The target is a gamma-butyrobetaine hydroxylase-like N-terminal domain-containing protein from Planctomycetia.

Target sequence: MDAPKSIEASRDDRELRITWNDGHQSAYGFKYLREQCQCAQCVDEITGELLLDPDSVPTDIQINDAKLVGNYALKIIWSNGHDTGLYTWIRLRELCHSSTGQQPPTGTDD

Starting nanobody, numbered sequentially along the chain: QVQLQESGGGLVQAGGSLRLSCAASGNPLALNSVGWYRQAPGKEREFVAAINLLGNTNYADSVKGRFTISRDNAKNTVYLQMNSLKPEDTAVYYCASNDGEYWGQGTQVTVSS

Nobody has measured binding here; every structure and outcome is a computed prediction.

## Step 1: L53F/D99Y

Would you expect L53F/D99Y to destabilise the binder–target complex?

Prediction: No, stability likely stays about the same. In CDR2, F53 keeps target I7 and A66 and trades A9 for L16 and D65. In CDR3, Y99 replaces a salt bridge to target K67 with a hydrogen bond to D65. Gains and losses may cancel, and the starting design remains the current lead.

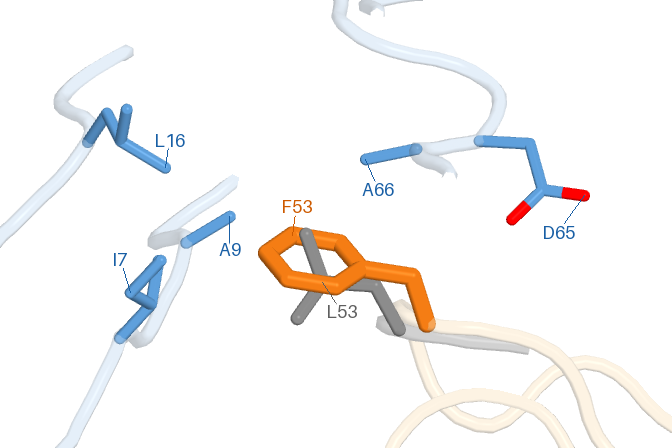
L53F beside target I7, A9, L16, D65 and A66, with the old side chain gray, the new one orange and the target's residues blue. Here and below, any dashes link polar atoms that lie close in one sampled model; some don't hold up in repeat predictions, and the text doesn't count them.

## Step 2: N32I/L54V

Does N32I/L54V hurt or help binding?

Prediction: It helps. In CDR1, N32 only grazes target I7, whereas I32 packs against target L68, plausibly a good match of two nonpolar side chains. In CDR2, V54 keeps target A9 and exchanges N64 for I63. Either edit could be responsible, and both carry forward.

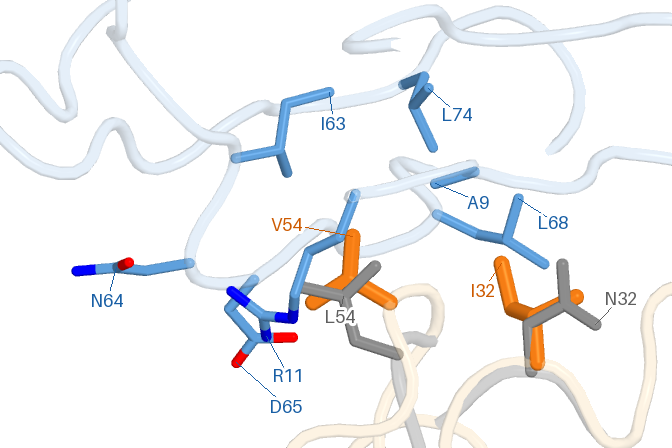
L54V and N32I with target A9, I63, N64 and L68.

## Step 3: V54L/N98H

V54L/N98H: good idea or bad idea for binding?

Prediction: Bad idea; binding drops. L54 touches the same target residues as V54. In CDR3, H98 rests against target K67 and L68 but lacks the hydrogen bond N98 makes to the L68 backbone, a plausible cause. The current lead stands.

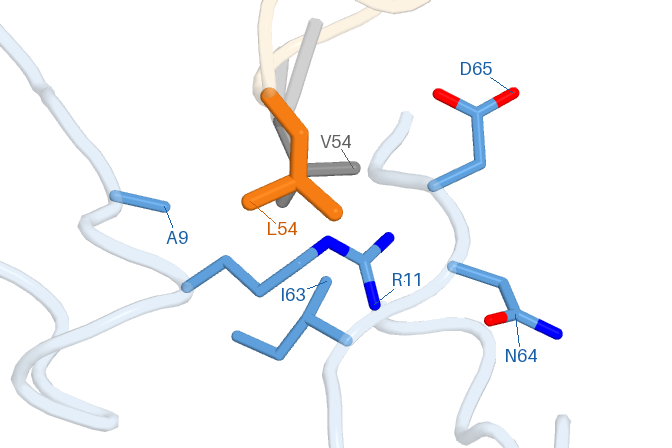
V54L near target A9, I63 and N64.

## Step 4: L29I/S33N

Does L29I/S33N hold the target more firmly than the current lead does?

Prediction: Yes, more firmly. Both edits lie in CDR1. I29 keeps leucine's contacts with target P4, S6, I7, L68 and W89 and adds A3. S33 merely brushes target A66, while the longer N33 hydrogen-bonds to its backbone, probably satisfying an exposed polar group on that strand. The pair joins the current lead.

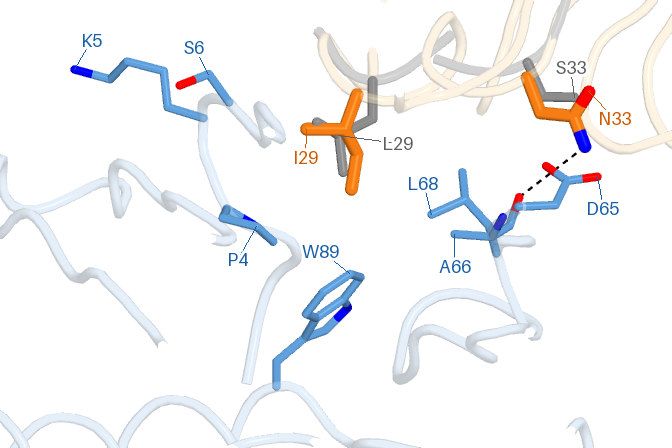
L29I and S33N with target P4, A66, L68 and W89.

## Step 5: I29Y/N33Y/N56R

Is binding worse or better with I29Y/N33Y/N56R?

Prediction: Much worse. Y29 retains only target A3 and L68, suggesting that the ring fits this patch poorly. Y33 loses the bond to the target A66 backbone, and R56 in CDR2 brings a positive charge close to target R11. Any of these could hurt, and none is kept.

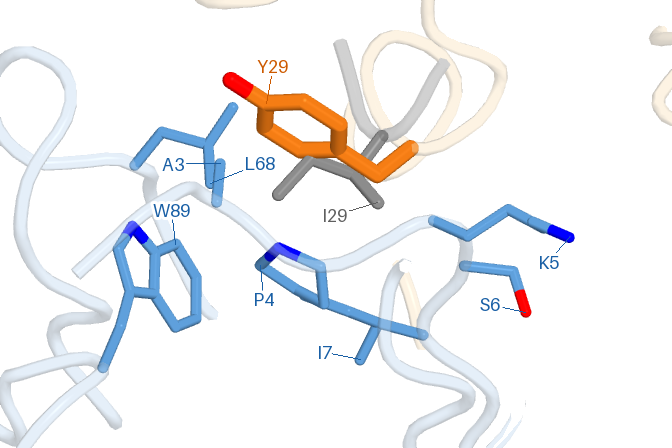
I29Y near target A3, P4, I7, L68 and W89.

## Step 6: I32F/N33Y/N98Y

What is your verdict on I32F/N33Y/N98Y: a help, a hindrance, or neither?

Prediction: A serious hindrance. The model finds no reliable placement for this binder, so its new contacts are unknown. Large rings replace I32, which sits on target L68, and both asparagines that bond to the target's A66 and L68 backbone. Crowding and lost bonds are possible causes; the edits are dropped.

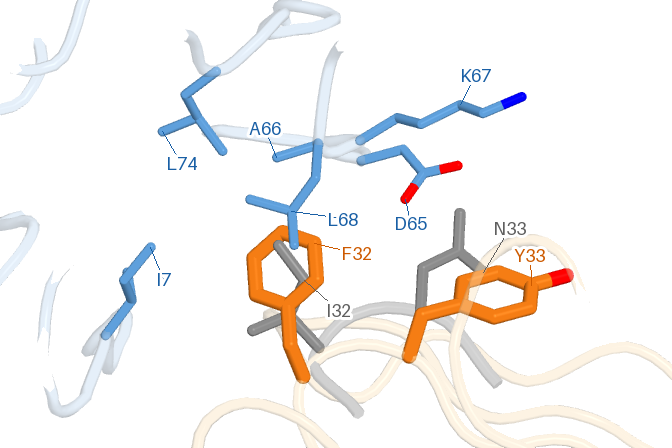
I32F and N33Y with target A66, K67 and L68.

## Step 7: I32L/V54A

Would you expect I32L/V54A to destabilise the complex?

Prediction: Yes, it is likely strongly destabilised. In the current lead, I32 meets target L68 and V54 meets target R11 and I63. The variant has no trustworthy bound structure, so contacts cannot explain why such modest edits cost so much. Both are discarded.

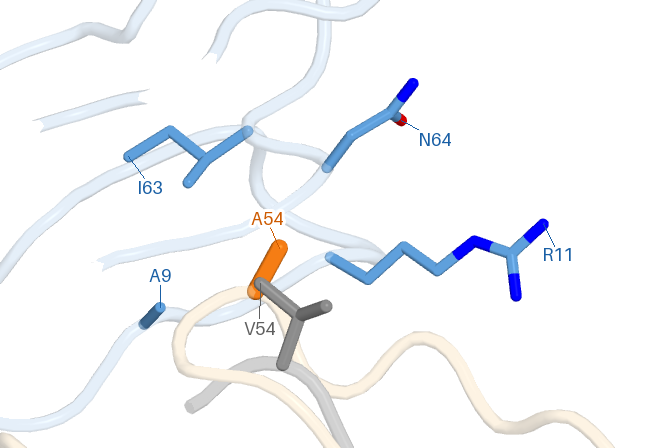
V54A near target A9, R11 and I63.

## Step 8: A30V/N98I

Say whether A30V/N98I hurts or helps binding.

Prediction: It hurts badly. In CDR1, A30 skims target L68, while V30 makes no lasting contact. Neither does I98, whose side chain cannot hydrogen-bond to the L68 backbone. Binder I29 also lets go of target P4 and W89, suggesting wider loosening. The current lead is unchanged.

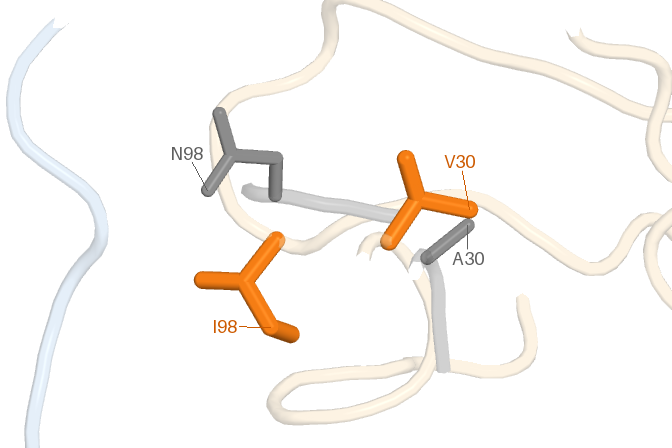
N98I and A30V, with the old binder laid onto the new pose and no target residue near enough to draw.

## Step 9: N27Y/I29R/I32S

Good idea or bad idea: N27Y/I29R/I32S?

Prediction: Bad idea; binding falls steeply. In CDR1, Y27 stays as peripheral as N27, and S32 still meets target L68. R29 only skirts the largely nonpolar patch that I29 fills, which probably suits a charge poorly. The binder shifts and N98 loses its backbone bond. Nothing carries forward.

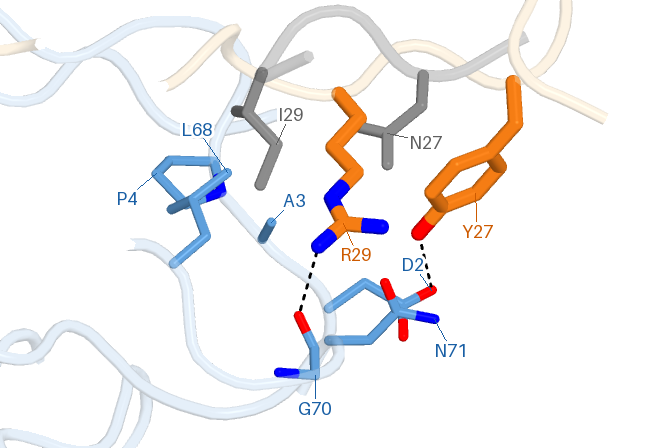
I29R and N27Y near target D2, A3, P4 and L68, with the old binder laid onto the new pose.

## Step 10: N33D/D99N

Is the target bound more firmly with N33D/D99N?

Prediction: No, less firmly. D33 forms a salt bridge with target K67 but gives up the A66 backbone bond and sits near the negatively charged target D65. N99 loses aspartate's salt bridge to K67. Relocating that charge apparently fails to cover the losses, so the current lead stays.

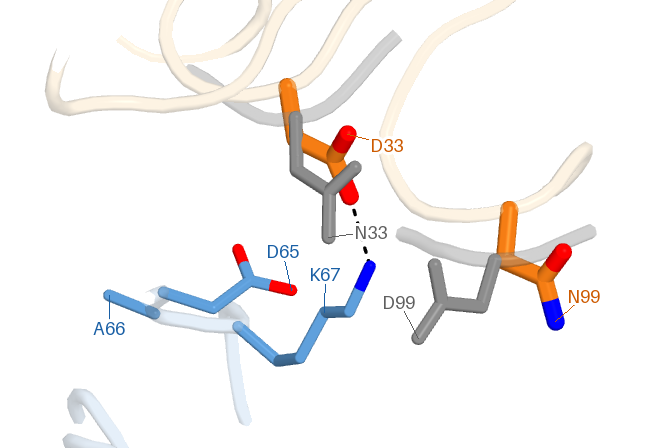
N33D and D99N with target D65, A66 and K67.

## Step 11: A30Y/L53D

With A30Y/L53D, is binding worse or better?

Prediction: Far worse. No dependable binding arrangement emerges. L53 normally lies against target I7, E8, A9 and A66, a mostly nonpolar surface where aspartate would probably be costly to bury. The added bulk of Y30 may also matter. Neither edit is kept.

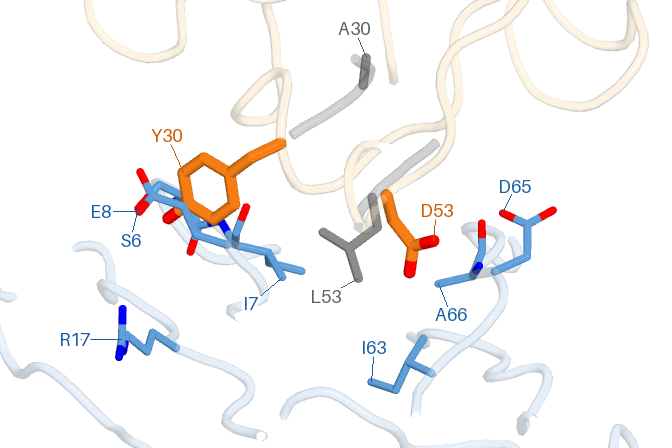
L53D and A30Y near target I7, E8, D65 and A66, with the variant laid onto the earlier design's pose.

## Step 12: A30V/L53F/D99Y

Is A30V/L53F/D99Y a help, a hindrance, or neither?

Prediction: A help. F53 keeps all of leucine's contacts, adds target L16, I63 and D65, and forms a backbone hydrogen bond with D65. Y99 gives up the salt bridge but still packs on target K67 and hydrogen-bonds to D65. V30, like alanine, hardly reaches target L68, while binder N27 gains a bond to the target P4 backbone.

L53F/D99Y is neutral in step 1, so the difference may come from A30V or the edits adopted in between. All three enter the current lead.

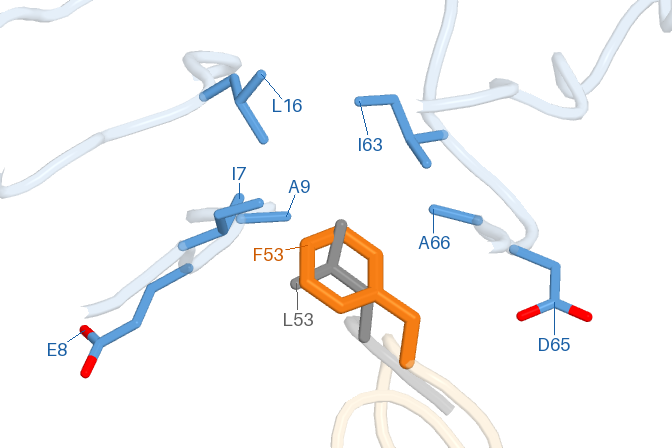
L53F among target I7, A9, L16, I63, D65 and A66.

## Step 13: N33D/N98S

Would you expect N33D/N98S to destabilise the complex?

Prediction: Yes, likely severely. Neither new residue keeps a stable contact, and the bonds to the target A66 and L68 backbone disappear. The binder moves, and its Y99 leaves target D65 and K67. Polarity alone seems insufficient at these positions, and both edits are dropped.

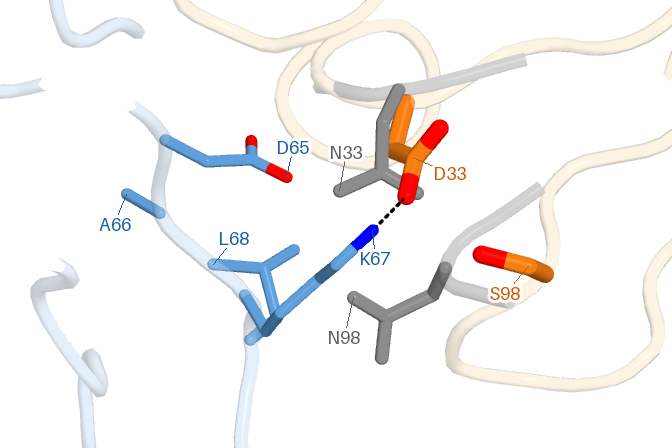
N33D and N98S with target D65, A66, K67 and L68.

## Step 14: N52P/Y102L

Does N52P/Y102L help or hurt binding?

Prediction: It hurts greatly. In CDR2, N52 bonds to the target N64 backbone and packs on D65; proline, which has no hydrogen-bond donor, does neither. In CDR3, L102 loses tyrosine's faint contact with target N71. The binder slips, plausibly through the lost bond or a reshaped loop. The current lead stands.

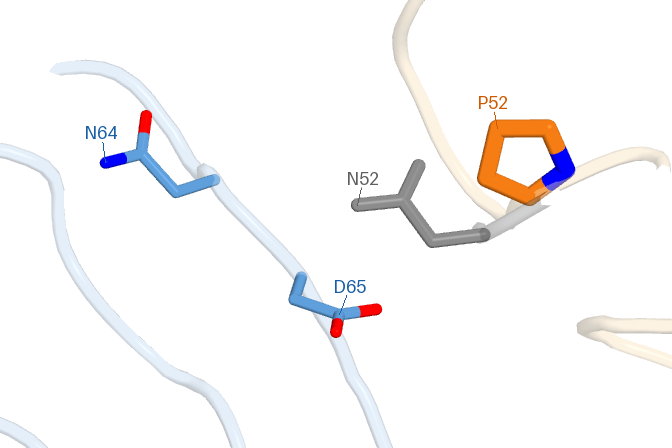
N52P beside target N64 and D65.

## Step 15: N33F/N98V

How about N33F/N98V: good or bad for binding?

Prediction: Bad; binding drops sharply. The model cannot place the binder with any certainty. Neither nonpolar side chain can supply asparagine's hydrogen bond to the target A66 or L68 backbone, which may explain the result. The pair is discarded.

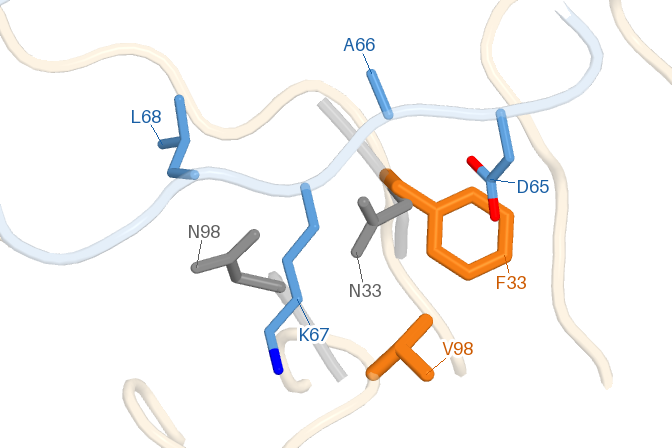
N33F and N98V near target A66, K67 and L68, with the variant laid onto the earlier design's pose.

## Step 16: I29L/N98V

Does I29L/N98V leave the target more firmly bound?

Prediction: No, far less firmly. L29 covers much the same patch as I29, trading target A3 for S6, though binder N27 loses its bond to target P4. V98 has no persistent contact, making the missing bond to the target L68 backbone the likelier cause. Neither edit carries forward.

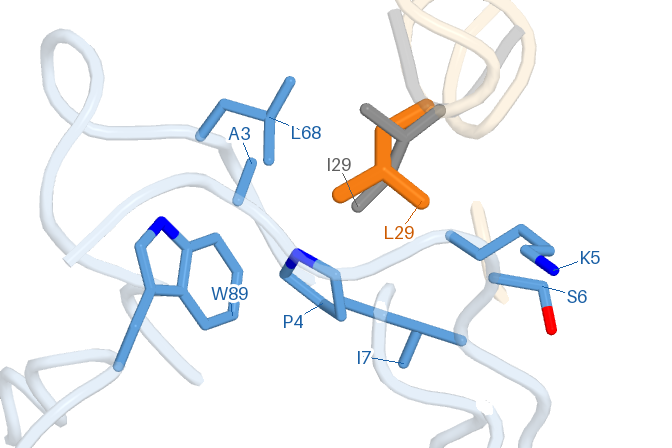
I29L with target A3, P4, I7, L68 and W89.

## What this target wants

The best design comes from step 12. It carries L29I/A30V/N32I/S33N/L53F/L54V/D99Y and is predicted to bind far better than the start.

Final sequence: QVQLQESGGGLVQAGGSLRLSCAASGNPIVLINVGWYRQAPGKEREFVAAINFVGNTNYADSVKGRFTISRDNAKNTVYLQMNSLKPEDTAVYYCASNYGEYWGQGTQVTVSS

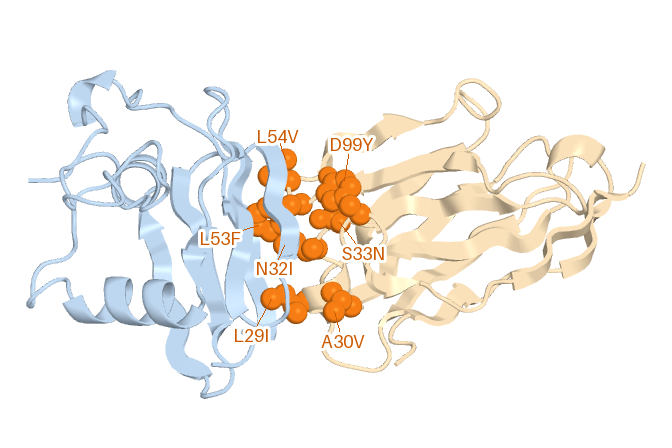
The final complex, with the target pale blue, the binder pale orange and side chains that differ from the start as orange spheres.

The predictions favor hydrogen bonds along the target strand from N64 to L68: binder N52 to the N64 backbone, N33 to that of A66 and N98 to that of L68. Every variant that replaces one of these asparagines fares worse, although always alongside other edits.

Around those bonds, they favor well-fitted nonpolar side chains. Binder I29 covers target P4, I7, L68 and W89; I32 meets A66 and L68; F53 spans I7, A9, L16, I63 and A66; and V54 rests on I63. Binder Y99 suits target D65 and K67, where a salt bridge appears dispensable.

With the same caution about combined edits, the predictions argue against rings at binder positions 29, 32 and 33, charges at 29, 33 and 53, proline at 52, and a positive charge near target R11.